# Minibinder variants against a bacterial globin

The target was a bacterial globin domain-containing protein. Its binding site was a mostly helical surface, with hydrophobic side chains bordered by polar and charged ones.

Target sequence: MNFMSKLYGFLTLGRTALLPMPSAESKVDGSISARQAWLVQSSWKHVRPIADQAATLFYDKLFELDPSIKPLFAHTEMKEQQKKLMQTMTVVVNGLNRLDKMVPAVQALGKRHIDYGVQADHYSTVGAALLWTLQQGLGEAFTPEVEEAWSVTYTVLAGTMQGAAAEVTV

Starting sequence of the 77-residue minibinder: MFFFFFDFIFFEAIPLIKRLKREGKLTRKTARKIVRKKLRFVKSLYGDENEDLFQEFKRDFPLEKLADQIEKWVEEN

Folding the sequences together gives this model.
């Protein structure tokens, strides 16, 4: 039975236009395809059972890649921060089909990052740490197509946050 | 990557929360009302096809826990 046909109500199969892919109108700006959102959501289901381990890996890698980020967390309960990260990621990932409804919340998140001293190049480092963490957690399930879906999704979300932050500073 | 869950879930309600605090009208009852609205928002993001995931979210974030987070945010801000 074709899982995508039942889940999304699409009956197309085969080629790109004939594959069981959700329509492009599920995207806010057309940068994240419906298939890419589905790949992110499907792969995230496998990360959630190991969320504590994944969050630990993420922050350890983040601080390894850029030690200057670590002082931003000097007075933070890191176990609580790890839990908050995974909780936020889960809502964002599961809500990708309604990215249009999420945009104001994502923009607010970007503006709050300015208050904490987050800079534009930190977003690149965060993206690298995220993709590395997903590779560790998913192993062989982190195929090139899944990796690209996560990379595109992160780029759109980070760009939305940075765009909102730029409105404050200009 | 930072402490973002409250801001992400309650962003649109922050002006209302601040106004209610300023007016002395932020009560447990009004906090619960805000939470119920945000739970409906999260449910709408997930859609009917992900109802099992939304029920898991509700088990992790029962109404009273989210109302506690509103009150904590008010004390810190």
């Amino acid at each position: 039975m074709n899982f995508m046909s039942k889940l999304y109500g699409f009956l197309t199969l085969g080629r790109t236009a004939l594959l069981p892919m959700p329509s492009a109108e599920s995207k806010v700006d057309g940068s994240i395809s419906a298939r890419q959102a589905w790949l992110v959501q499907s792969s995230w289901k496998h990360v959630r059972p190991i969320a504590d381990q994944a969050a630990t890996l993420f922050y350890d890698k983040l601080f390894e890649l850029d030690p200057s980020i670590k002082p931003l967390f000097a007075h933070t309960e890191m176990k609580e921060q790890q839990k908050k990260l995974m909780q936020t990621m889960t809502v964002v990932v599961n809500g990708l089909n309604r990215l249009d409804k999420m945009v104001p919340a994502v923009q607010a998140l970007g503006k709050r990052h300015i208050d904490y001293g987050v800079q534009a190049d930190h977003y690149s480092t965060v993206g690298a740490a995220l993709l590395w963490t997903l590779q560790q957690g998913l192993g062989e399930a982190f195929t090139p197509e899944v990796e690209e879906a996560w990379s595109v999704t992160y780029t759109v979300l980070a760009g939305t946050m940075q765009g909102a932050a730029a409105e404050v500073t200009v | 990557m930072f402490f973002f869950f409250f801001d992400f879930i309650f962003f649109e309600a922050i002006p209302l929360i601040k106004r209610l605090k300023r007016e002395g009208k932020l009560t447990r009852k009004t906090a619960r009302k805000i939470v119920r609205k945000k739970l409906r928002f999260v449910k709408s993001l997930y859609g009917d096809e992900n109802e099992d995931l939304f029920q898991e979210f509700k088990r992790d974030f029962p109404l009273e826990k989210l109302a506690d987070q509103i009150e904590k945010w008010v004390e810190e801000n």

All structures and binding effects here were computed, and none was measured. Each round mutated the parent, meaning the best design so far, and was compared with it.

## 1. F41->T

Binder F41, in helix 2, rested against target K101. Taken on its own, F41->T was predicted to disfavor binding. The variant could not be placed reliably, so its contacts were unknown. Threonine may have been too short to cover the lysine's hydrocarbon stem.

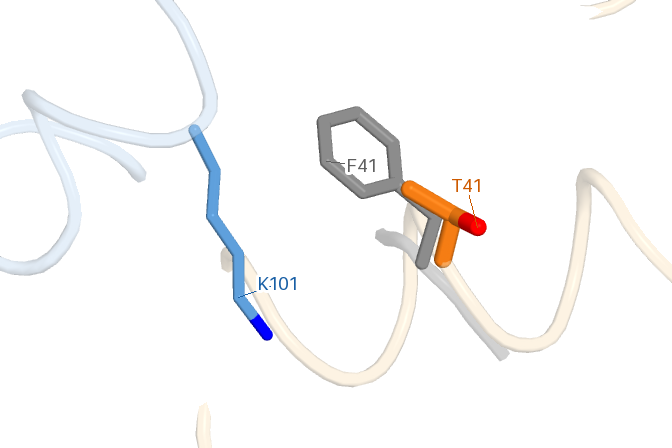
F41->T beside target K101, with the old side chain gray, the new one orange and target residues blue, as in every close-up. The close-ups each come from a single predicted structure, whose polar contacts are dashed; the text counts only contacts that most of the models share.

## 2. M1->H/F8->W

Binder M1, in the opening loop, touched target V118 and made a backbone hydrogen bond to Q81. Binder F8, in helix 1, sat among target T88, V91, V92 and A105. The binder with M1->H/F8->W fell far short of the parent in predicted binding. No dependable complex emerged. Tryptophan may have crowded the hydrophobic patch, though the histidine could also have contributed.

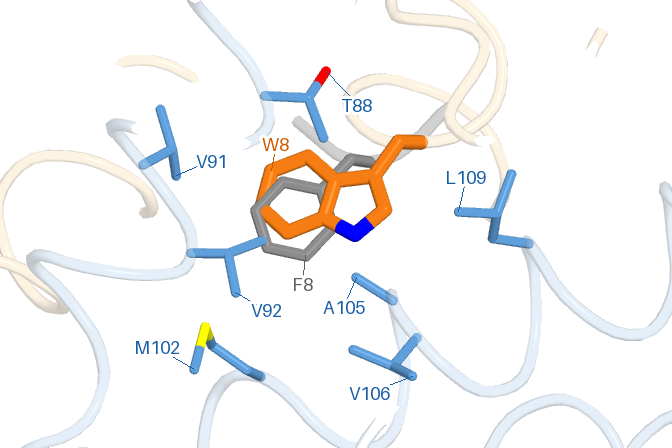
F8->W among target T88, V91, V92, M102, A105 and L109.

## 3. F5->L

Binder F5, in helix 1, lay against target K84 and Q87, with a backbone hydrogen bond to T88. Predicted affinity after F5->L was about unchanged, and the parent was kept. Leucine only grazed target Q87, T88 and V91, while binder F8 gained contact with target L109. An aromatic ring therefore seemed dispensable at position 5.

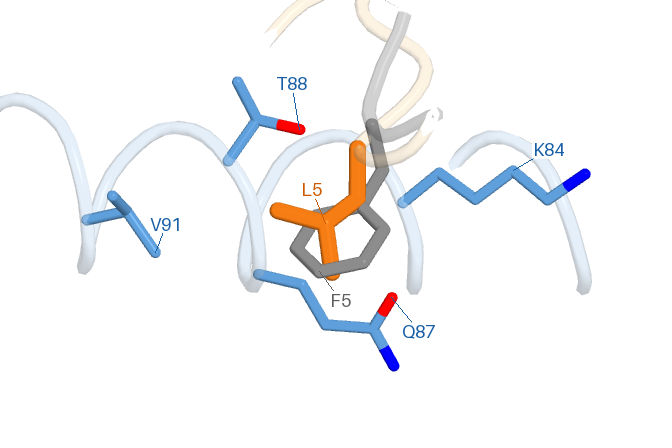
F5->L near target K84, Q87, T88 and V91.

## 4. D7->R/F8->K

Binder D7, in helix 1, formed a salt bridge with target R112, and binder F8 occupied the hydrophobic patch. Taken as a pair, D7->R/F8->K appeared to disfavor binding in the model. The binder's placement was uncertain. Arginine plausibly repelled target R112, and lysine would have brought charge onto a nonpolar surface.

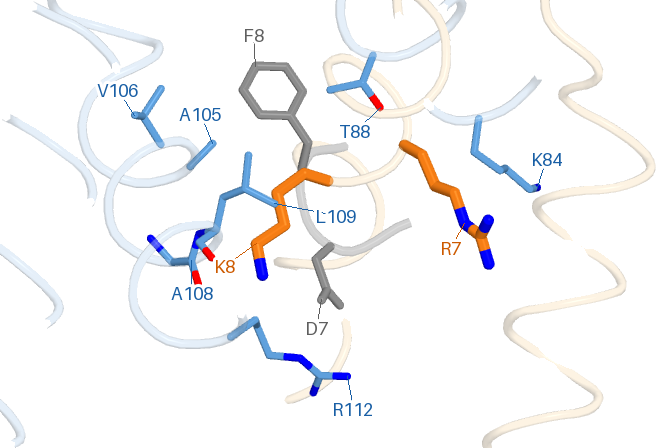
D7->R/F8->K overlaid on the parent's pose, near target T88, A105, L109 and R112.

## 5. F61->R

Binder F61, in the loop after helix 3, leaned on target Q87. The binder with F61->R was predicted to underperform the parent by a wide margin. It had no trustworthy bound arrangement. Arginine may have lost the ring's packing while adding positive charge near target K83 and K84.

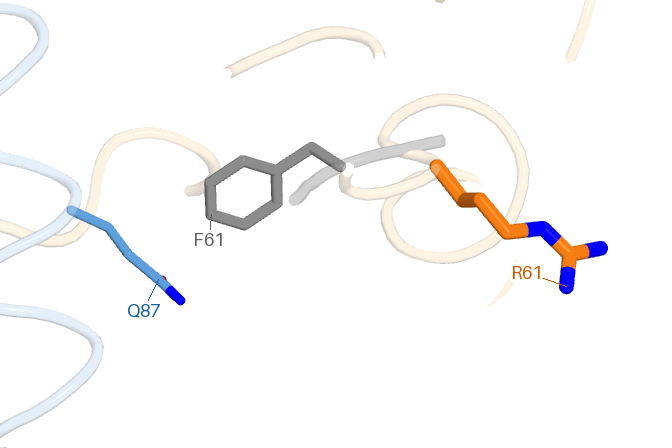
F61->R overlaid on the parent's pose, beside target Q87.

## 6. Y46->L

Binder Y46, in helix 2, touched target V91 and N94 and hydrogen-bonded to the latter. Predicted affinity after Y46->L was greatly improved, and this variant became the parent.

Leucine still touched target N94, and binder L46 and S44 both made backbone hydrogen bonds to target R98. Binder V42 reached target V91, and binder D7 gained a hydrogen bond to target Y116. Binder F5, F8 and F41 lost contact with target Q87, V91 and K101, respectively. The smaller hydrophobic side chain probably let the helices settle into a better overall fit, worth more than the tyrosine's hydrogen bond.

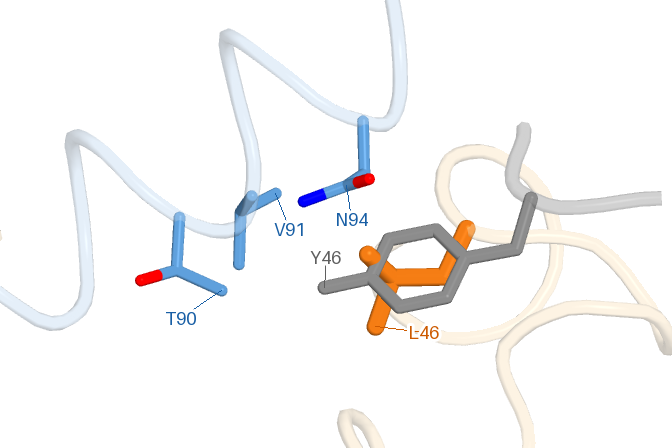
Y46->L beside target T90, V91 and N94.

## 7. F5->D/L53->Y

Binder F5 touched target K84, and binder L53, in helix 3, lay against target R48, T90 and N94. Together, F5->D/L53->Y were predicted to disfavor binding strongly.

Aspartate only brushed target T88, L109 and Y116. Tyrosine touched target R48, Q87 and T90 and hydrogen-bonded to the Q87 backbone. Elsewhere, binder F8, S44 and N50 lost their links to target M102, R98 and N94, respectively. Either an unpaired charge or the bulkier ring could have unsettled the interface.

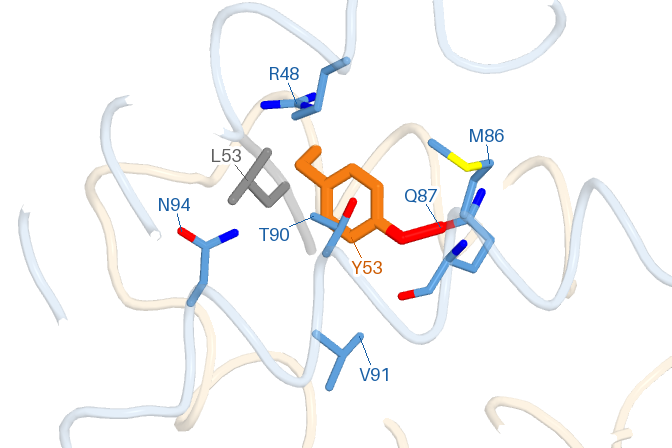
L53->Y among target R48, Q87, T90 and N94.

## 8. F4->L/F8->N

Binder F4, in helix 1, lightly touched target T88 and L109, while binder F8 nestled against target T88, V92, M102 and A105. The binder with F4->L/F8->N trailed far behind the parent in computed binding.

The pose shifted, leaving leucine on target Y116 and asparagine on target L109. Binder F5 moved from target K84 to L109 and M161, and binder D7 lost its packing against target R112 and its hydrogen bond to Y116. A small polar residue at position 8 probably anchored helix 1 poorly, although its effect was not isolated.

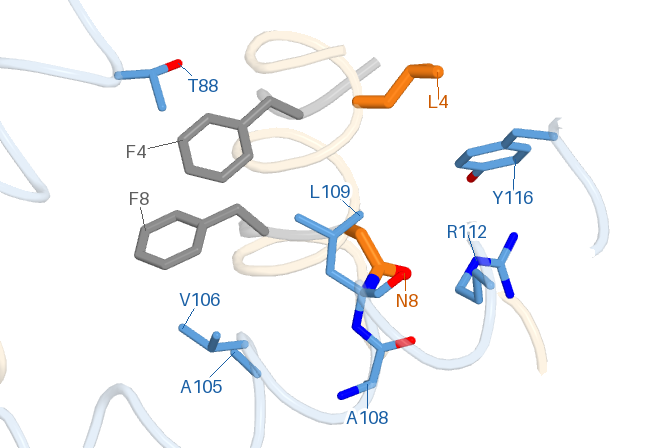
F4->L/F8->N near target T88, A105, L109, R112 and Y116.

## 9. E71->F

Binder E71, in helix 4, had no persistent contact with the target. Predicted affinity after E71->F was sharply reduced. The complex could not be modelled with confidence, and the contacts did not explain the loss.

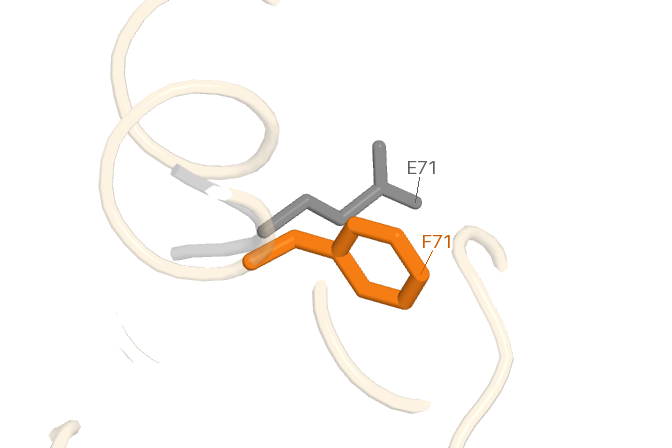
E71->F overlaid on the parent's pose, with no target residue close enough to draw.

## 10. F2->Y/E56->Q

Binder F2, in the opening loop, touched target V126 and made a backbone hydrogen bond to Q81. Binder E56, in helix 3, formed a salt bridge with target R48. In combination, F2->Y/E56->Q appeared to disfavor binding in the prediction.

Tyrosine kept the backbone bond but lay against target F73, and glutamine merely skimmed target Q87. The cost may have come from the lost salt bridge, from a hydroxyl in hydrophobic surroundings, or from both.

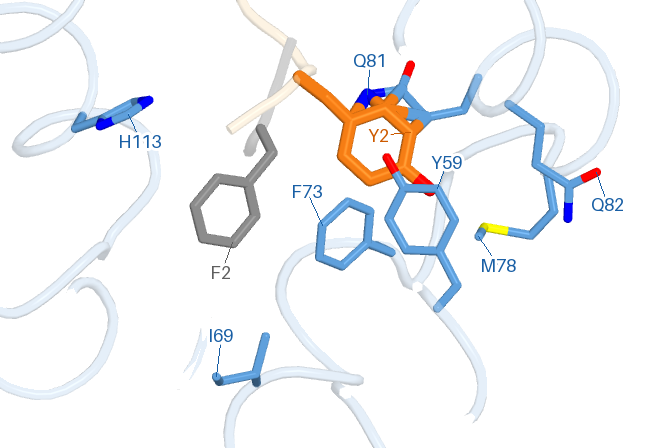
F2->Y among target Y59, I69, F73, Q81 and H113.

## 11. V35->S/V74->A

Binder V35, in helix 2, and V74, in helix 4, made no lasting target contacts. The binder with V35->S/V74->A was predicted to outbind the parent and replaced it. Neither new residue engaged the target steadily, though binder M1 gained contact with target Y154. Any benefit was presumably indirect, as the contacts gave no clear explanation.

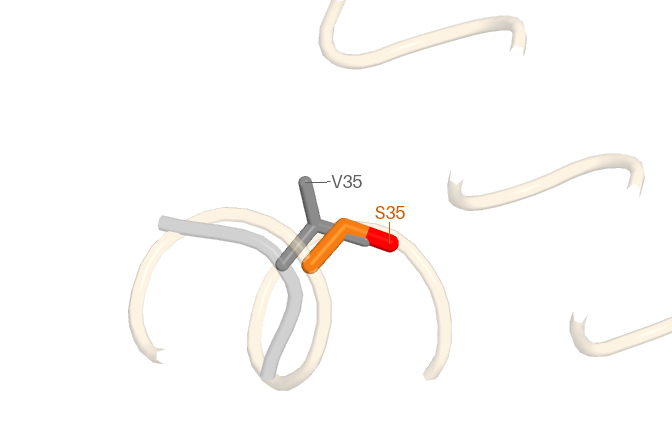
V35->S, with no target residue near enough to show.

## 12. D7->M/F11->L

Binder D7 held target R112 by a salt bridge and Y116 by a hydrogen bond. Binder F11, in helix 1, covered target P104, A105 and A108. Computed affinity after D7->M/F11->L was much reduced. No reliable pose was obtained. Methionine could not reproduce the aspartate's polar interactions, a likely cost, but the leucine's share remained unknown.

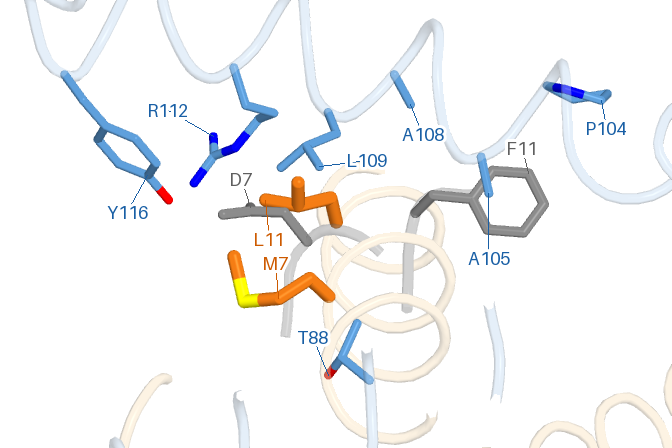
D7->M/F11->L overlaid on the parent's pose, near target P104, A105, A108, R112 and Y116.

## 13. L45->Q/L46->A

Binder L45, in helix 2, pressed against target V91, K101 and M102. Both it and binder L46 made backbone hydrogen bonds to target R98. Taken together, L45->Q/L46->A were predicted to disfavor binding heavily. The variant's contacts could not be assigned. Backbone bonds need no particular side chain, so the loss of hydrophobic bulk seemed the likelier cause.

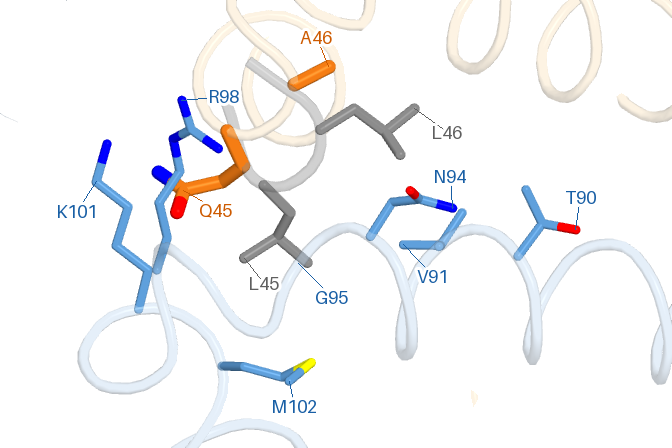
L45->Q/L46->A overlaid on the parent's pose, near target V91, N94, R98, K101 and M102.

## 14. D7->M/F57->D

Binder D7 paired with target R112 and Y116, and binder F57, in helix 3, rested on target Q87 and V91. The binder with D7->M/F57->D greatly underperformed the parent in the prediction. Its position on the target was unresolved. The pair removed a salt-bridging carboxylate and put another where a ring had covered valine, and either change could have been costly.

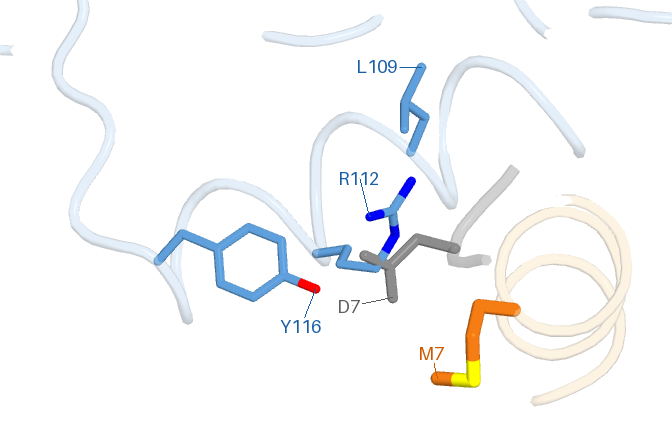
D7->M beside target L109, R112 and Y116.

## 15. F11->G/Q69->E

Binder F11 lay over target P104, A105 and A108, while binder Q69, in helix 4, only just reached target E80 and K84. Predicted affinity after F11->G/Q69->E was improved, and both mutations were carried forward.

Glutamate formed a salt bridge with target K84, despite the like charge of target E80 nearby. Glycine made only glancing contact with target A108. Binder F3 and E12 gained contact with target Y116 and P104, respectively, and binder L53 left target R48. The new charge pair may have helped, as may the room freed for helix 1 to settle.

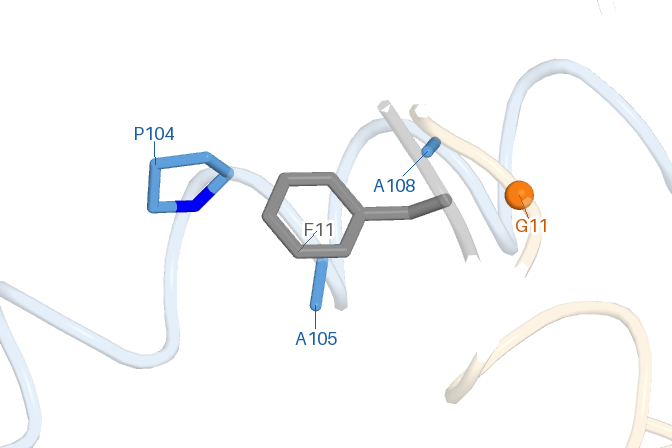
F11->G beside target P104, A105 and A108.

## 16. F5->K/F8->Y

Binder F5 touched target K84, and binder F8 sat against target T88, V92, M102 and A105. As a pair, F5->K/F8->Y were predicted to disfavor binding, so the parent stayed.

Lysine made faint contact with target L72, Q81 and K84. Tyrosine touched target K84, T88 and L109, having left V92, M102 and A105. Binder F41 regained target K101, while binder E12 lost target P104. The hydroxyl may have steered the ring off its nonpolar patch, and the lysine faced a like charge.

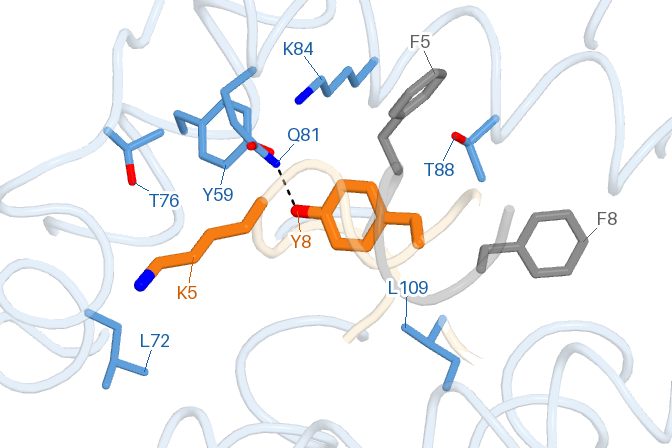
F5->K/F8->Y near target L72, Q81, K84, T88 and L109.

## Final design

The best design was the variant from round 15, carrying F11->G/V35->S/Y46->L/Q69->E/V74->A. It was predicted to bind far better than the start, and its interface was modelled with confidence.

Final sequence: MFFFFFDFIFGEAIPLIKRLKREGKLTRKTARKISRKKLRFVKSLLGDENEDLFQEFKRDFPLEKLADEIEKWAEEN

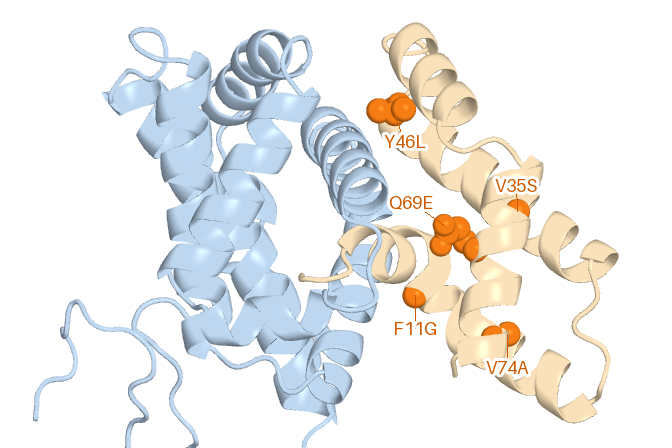
The final complex, with the target pale blue, the binder pale orange and side chains that differ from the start as orange spheres.

## What the predictions favored

The predictions favored a hydrophobic center. Binder F8 lay on target T88, V92, M102 and A105, and binder V42, L45 and F57 gathered around target V91. Binder F2, F3 and F4 extended this surface across target V126, F73 and L109. Single mutations supported phenylalanine over threonine at binder position 41, phenylalanine over arginine at 61, and leucine over tyrosine at 46. Position 5 tolerated leucine, and position 11 needed no ring, at least alongside binder E69.

Around that center, the favored design set acidic residues against the target's basic ones: binder D7, E49, E56 and E69 met target R112, R98, R48 and K84, respectively.

The predictions argued against replacing binder F8 with a larger, polar or charged residue, removing the acid at 7 or 56, placing charge at 5 or 57, and stripping hydrophobic bulk from 45 and 46, although all of this evidence came from paired mutations. They also disfavored phenylalanine at binder position 71, so a position without target contacts was not necessarily safe to change.